# Reading an antibody interface on AcpXL

An isoleucine juts from a helix of the acyl carrier protein AcpXL, offering a hydrophobic knob among charged neighbours. The binder studied here is an antibody Fv that gathers around it.

Target sequence: MVNRDAVMEYILSCLRETLENGPEVKPDSDLVNDLGLESIRVLDLLMKLEDEFDISIPINILLDVRTPEQLLNALIPHLEKAHGTL

Starting design: VH: EVQLVESGGGLVQPGGSLRLSCAASGFTFSDYDMNWVRQAPGKGLEWVGEISSKAFSYTTHYAESVKGRFTISRDDSKNSLYLQMNSLKTEDTAVYYCARLDLIMTEDIFKLFGFDPWGQGTTVTVSS VL: DIVMTQTPLSLSVTPGQPASISCKSSQSFSKKQSKLLLNWVLQKPGQSPQRLIYELSKRASGVPDRFSGSGSGTDFTLKISRVEAEDVGVYYCMQFRSGYTFGQGTKLEIK

All structures and outcomes are computed rather than measured, with each effect judged by comparing modelled interfaces. Binder residues carry VH or VL, unprefixed residues belong to the target, and numbering runs sequentially along each chain. Each trial modifies the best design so far and is compared with it.

## The helix from S39 to D51

Trial 1. What does VH L103N do in CDR-H3?

Prediction: It binds worse. The leucine only grazes S39, yet with asparagine the complex cannot be modelled reliably. So light a contact does not explain the loss.

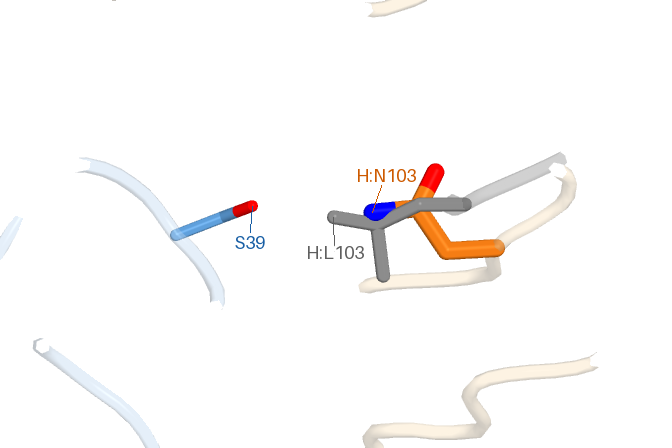
VH L103N beside S39, with the old side chain gray, the new one orange and the target's residues blue. Throughout, dashed lines are the polar contacts of just the one model drawn; the text goes by what most predictions agree on, which may be fewer bonds.

Trial 2. Does VL S30T matter in CDR-L1?

Prediction: Binding is about the same. Serine and threonine both just brush D51. Elsewhere, VH M105 stops packing on S39 and VL K32 on E50, at no evident cost. The starting design stays.

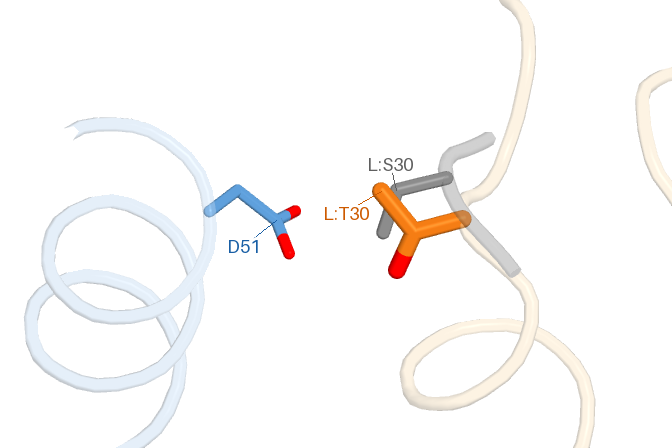
VL S30T next to D51.

Trial 3. How does VH D33R + VH M105Y fare?

Prediction: The pair binds worse. Originally VH D33 skims E38 and S39, while VH M105 rests on S39. The variant has no dependable pose. Two bulkier side chains may crowd this spot, but their effects cannot be separated.

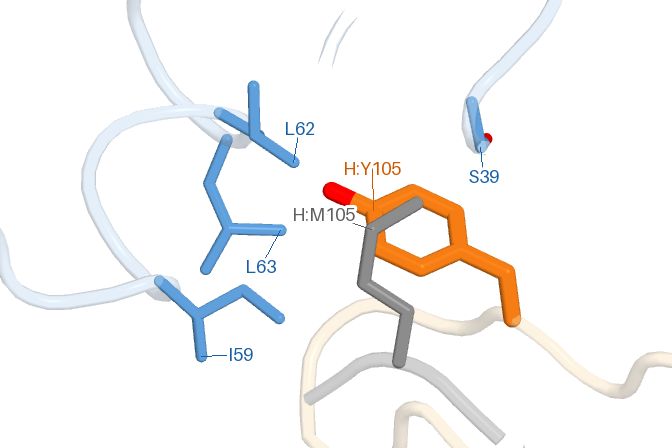
VH M105Y with S39, I59, L62 and L63.

## The loop leading into the helix

Trial 4. What follows from VH F56W + VL Y100K?

Prediction: This design binds better, and both substitutions are carried forward. Tryptophan keeps the phenylalanine's contacts with V32, E38 and S39, and also reaches V42. Lysine gives up the tyrosine's packing on I40, only brushing it and E38, and VH L101 loses its I40 packing too. The broader ring plausibly covers more hydrophobic surface, although neither substitution is tested alone.

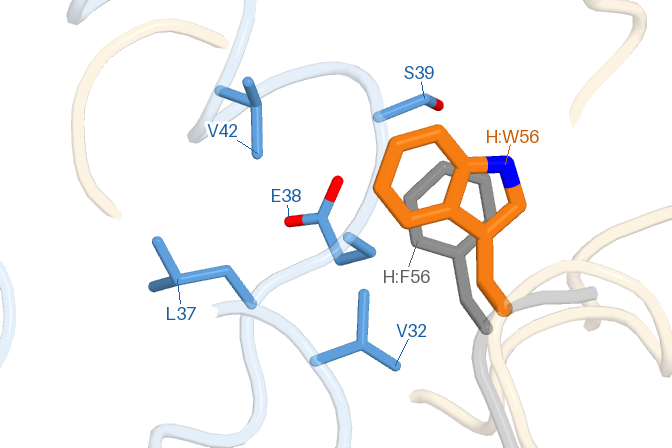
VH F56W among V32, E38, S39 and V42.

Trial 5. Where does VH M105Q + VH L112W lead?

Prediction: It binds far worse. Methionine had packed against S39 and L62, and leucine against I40, whereas the variant cannot be placed with confidence. Added polarity at one site or added bulk at the other could be responsible.

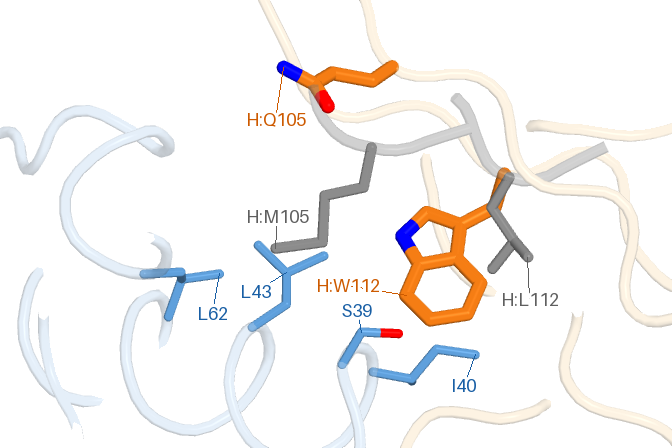
VH M105Q + VH L112W laid onto the earlier pose, near S39, I40, L43 and L62.

Trial 6. What about VH T59Y in CDR-H2?

Prediction: Binding is far worse. Threonine sits against G36, and tyrosine leaves no trustworthy pose. Packing on glycine means lying close to the target's backbone, probably with too little room for a ring.

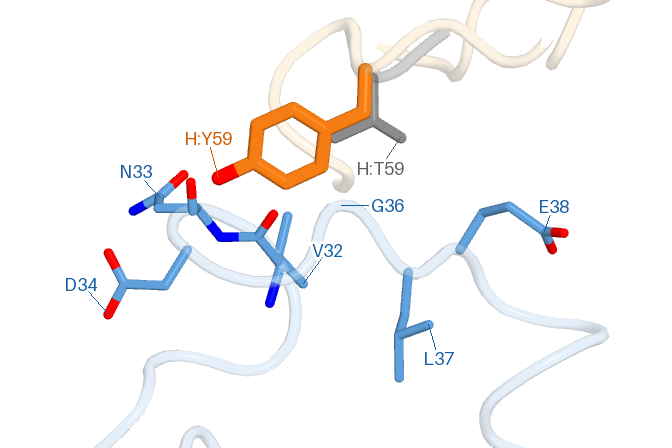
VH T59Y overlaid on the earlier pose, beside V32, G36, L37 and E38.

Trial 7. How does VH W56F + VH M105I compare?

Prediction: It binds about equally well and is not kept. Phenylalanine loses V42, while isoleucine packs on L62 and L63 in place of methionine's S39 and L62. VH F110 gains L62, and VL K100 forms a salt bridge with E38. These gains may offset the smaller ring.

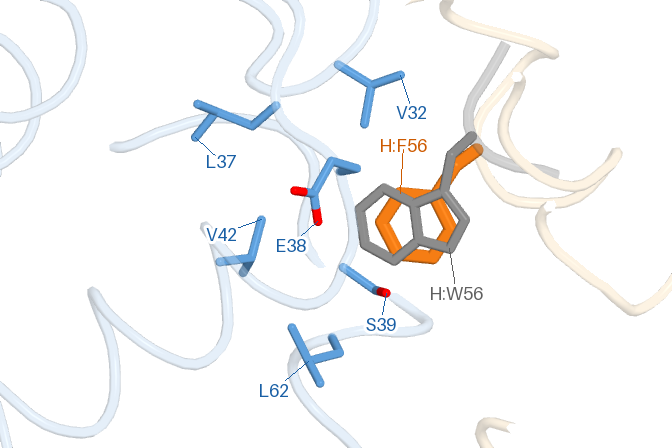
VH W56F with V32, E38, S39 and V42.

## The patch around L43 and M47

Trial 8. What is the effect of VL Q33P?

Prediction: The variant binds worse. Glutamine hydrogen-bonds to D44 and packs on M47. Proline contacts L43 and M47 but cannot donate that bond. VL K32 also loses its M47 packing and E50 salt bridge, and VL F96 its I40 packing, suggesting that the rigid proline disturbs its neighbours.

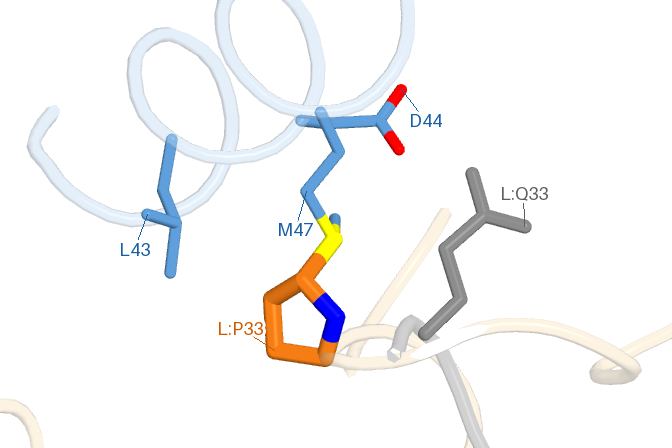
VL Q33P facing L43, D44 and M47.

Trial 9. Does adding a hydroxyl through VH F110Y change anything?

Prediction: The design binds better, so tyrosine is retained. Either ring packs on L43 and I59, and the contact changes lie elsewhere. VH L101 regains I40, VH M105 trades L62 for L43, and VL K32 gains a salt bridge with D51, while VL Q33 stops packing on M47. The benefit may come from a subtle reseating of the interface.

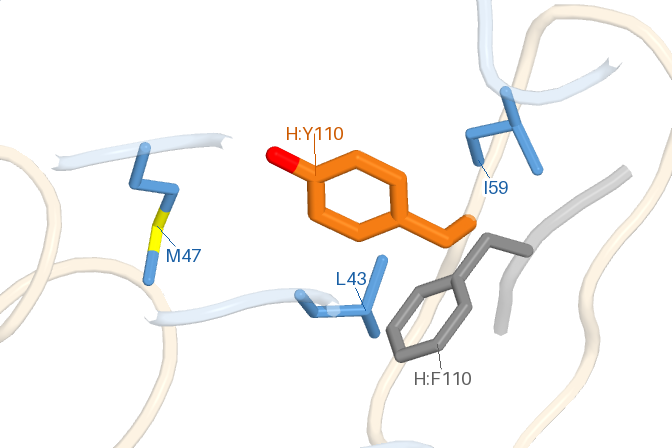
VH F110Y beside L43, M47 and I59.

Trial 10. What happens with VH W56M + VL Q33L?

Prediction: Together they bind far worse, with no reliable placement on the target. The pair removes both the ring spanning V32 and V42 and the amide that bonds to D44. Either loss could matter.

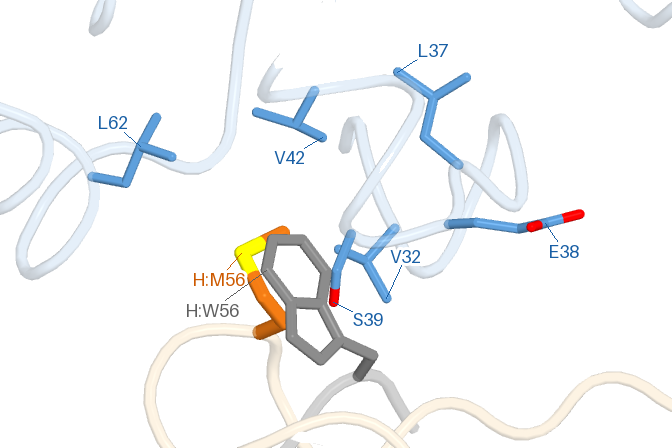
VH W56M near V32, E38, S39 and V42.

## The surroundings of E38 and R41

Trial 11. How does the design respond to VH D33R + VH E107Y?

Prediction: It binds far worse. VH D33 lies near the similarly charged E38, and VH E107 rests against N60. Arginine might seem a natural partner for E38, but no convincing pose emerges, so the contacts cannot say which substitution does the harm.

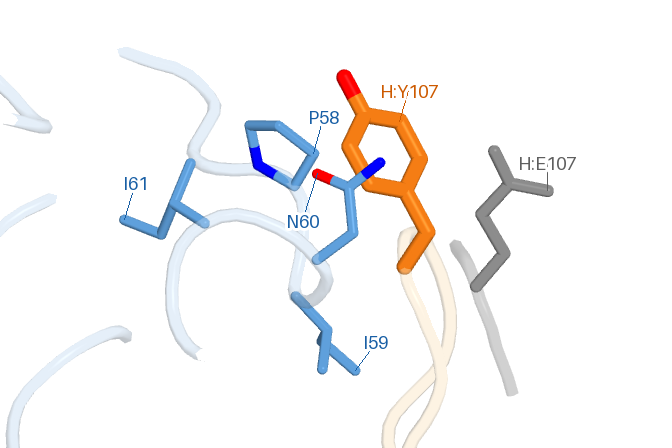
VH E107Y superimposed on the earlier pose, with P58, I59, N60 and I61.

Trial 12. And VH D33F + VL G99M?

Prediction: Binding is again far worse, and the pose is uncertain. Phenylalanine removes the like charge near E38, while methionine replaces a glycine that scarcely reaches R41. Both add bulk where space may be limited.

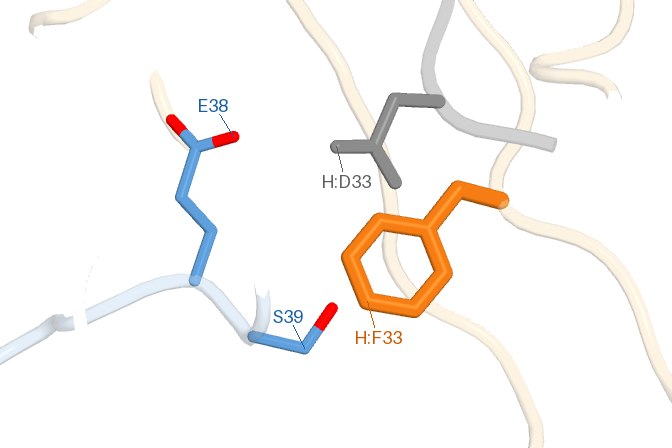
VH D33F next to E38 and S39.

Trial 13. What comes of VH W56V + VH M105L?

Prediction: This variant binds far worse. Valine merely grazes L37, E38 and S39 where tryptophan packed broadly, and leucine keeps methionine's I59 contact but loses L43. VH H61 also loses its hydrogen bond to R41. New polar links, from VH D33 to S39 and VL K100 to E38, apparently cannot make up for these losses.

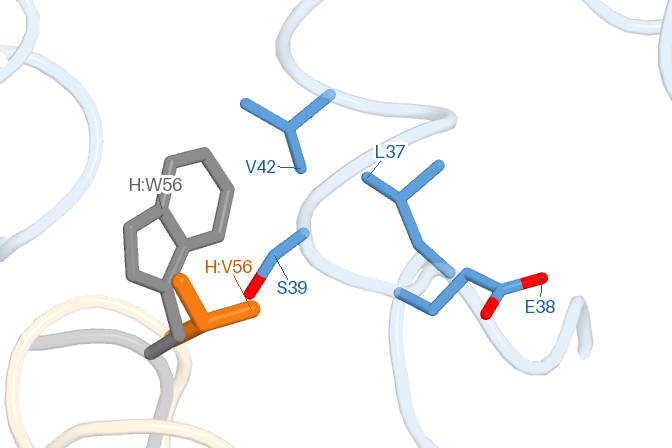
VH W56V near L37, E38, S39 and V42, with the old binder laid onto the new pose.

Trial 14. How does VH T59V + VH L112Y turn out?

Prediction: It binds far worse. Valine still packs on G36 and tyrosine on I40, and only the salt bridge from VL K32 to D51 disappears. The contacts do not account for so large a drop.

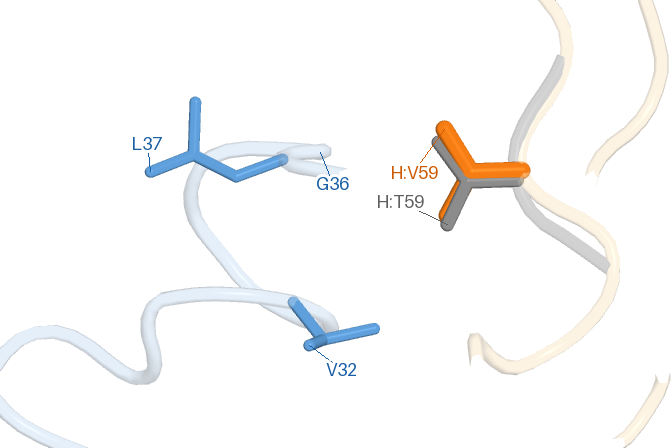
VH T59V with V32, G36 and L37.

Trial 15. What do two leucines, VH S57L + VL R97L, bring?

Prediction: The pair binds better and joins the best design so far. VH L57 packs on V32, where serine only skimmed V32 and N33. VL L97 makes a backbone hydrogen bond to R41, whereas arginine hardly touched D44, and VH H61 releases its own bond to R41. Extra hydrophobic cover, the new bond or both may contribute.

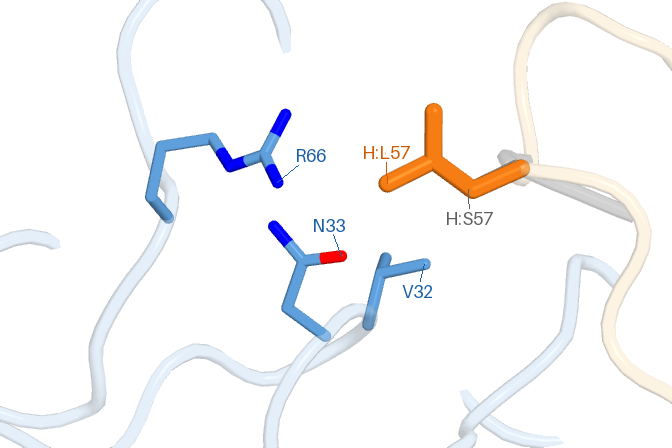
VH S57L beside V32, N33 and R66.

## The I59 side and the rim

Trial 16. What results from the charges in VH L103D + VH Y110R?

Prediction: The design binds far worse. Aspartate loses the leucine's light contacts with S39, I40 and L43. Arginine keeps L43, forms a salt bridge with E50 and bonds to the I57 backbone, but gives up the tyrosine's I59 packing. CDR-H2 contacts shift too, with VH L57 leaving V32. Charges probably suit this largely hydrophobic patch poorly, even when one finds a partner.

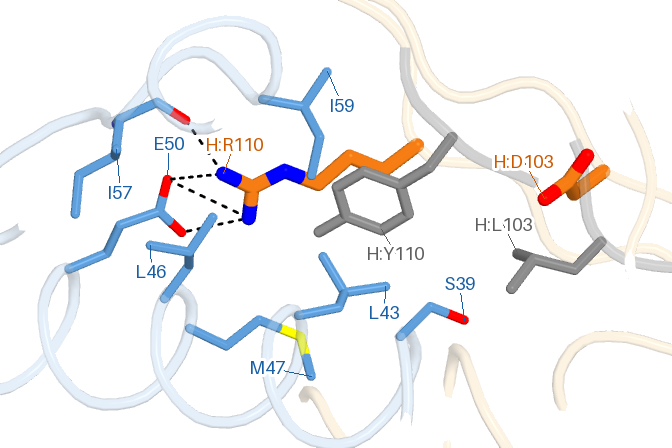
VH L103D + VH Y110R among S39, L43, E50, I57 and I59.

Trial 17. Where does VH W56H + VH E107M stand?

Prediction: Binding is far worse. Histidine retains V32, E38 and S39 but misses V42. Methionine preserves the backbone-to-backbone bond with N60 and adds packing there, and VL K100 pairs with E38. Phenylalanine also missed V42 in trial 7 without a net penalty, so histidine's polarity or the loss of glutamate may matter more.

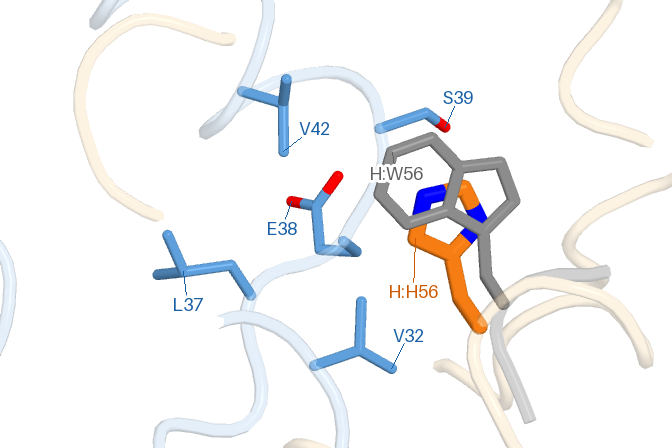
VH W56H with V32, E38, S39 and V42.

Trial 18. What does the longer side chain of VL S30R do?

Prediction: Binding is essentially unchanged, and the substitution is left out. Arginine packs on K48 where serine brushed D51, and VL Q33 gains packing on D44. Together with trial 2, this suggests a tolerant edge position.

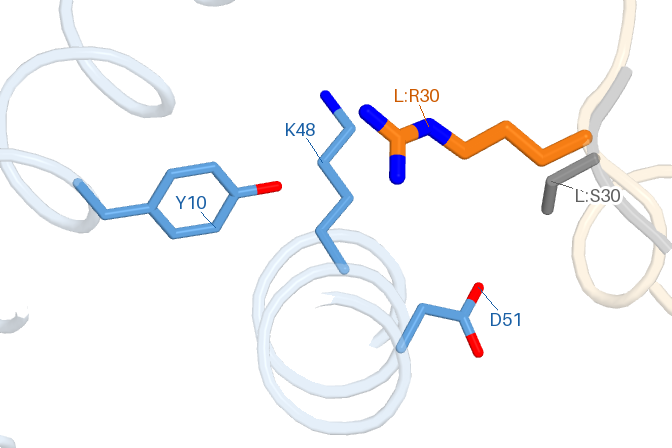
VL S30R near Y10, K48 and D51.

## The whole interface

The best design overall comes from trial 15 and carries VH F56W + VH S57L + VH F110Y + VL R97L + VL Y100K. It is predicted to bind far better than the start, with a confidently modelled interface.

Final design: VH: EVQLVESGGGLVQPGGSLRLSCAASGFTFSDYDMNWVRQAPGKGLEWVGEISSKAWLYTTHYAESVKGRFTISRDDSKNSLYLQMNSLKTEDTAVYYCARLDLIMTEDIYKLFGFDPWGQGTTVTVSS VL: DIVMTQTPLSLSVTPGQPASISCKSSQSFSKKQSKLLLNWVLQKPGQSPQRLIYELSKRASGVPDRFSGSGSGTDFTLKISRVEAEDVGVYYCMQFLSGKTFGQGTKLEIK

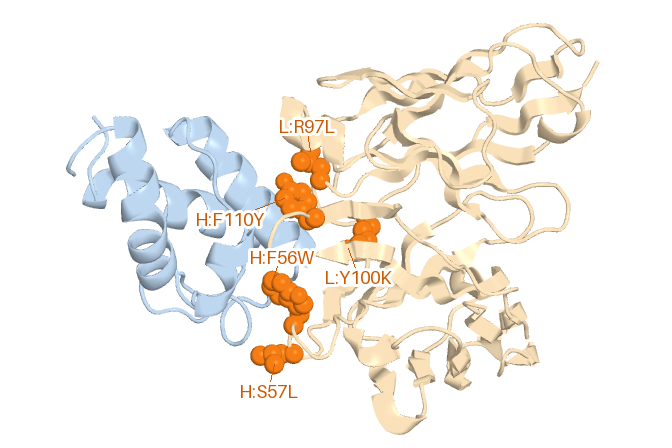
The final complex, with the target pale blue, the binder pale orange and side chains that differ from the start as orange spheres.

The predictions favor hydrophobic cover for the helix and its flanks. VH L101, VH L112 and VL F96 surround I40, while VH M105 and VH Y110 cover L43 and I59. That tyrosine is the only substitution predicted to improve binding on its own. Near V32, the preferred arrangement is a large aromatic at VH 56, leucine at VH 57 and a compact threonine at VH 59 against G36.

Around this core, the favored design keeps VL Q33 bonded to D44, VL K32 paired with E50 and D51, and backbone bonds to R41 and N60. The predictions argue against a ring at VH 59, proline at VL 33 and polar replacements for VH L103. From paired substitutions only, they also discourage smaller or more polar alternatives to phenylalanine or tryptophan at VH 56, bulk at VH 33 or VH 112, and trading hydrophobic packing for a salt bridge.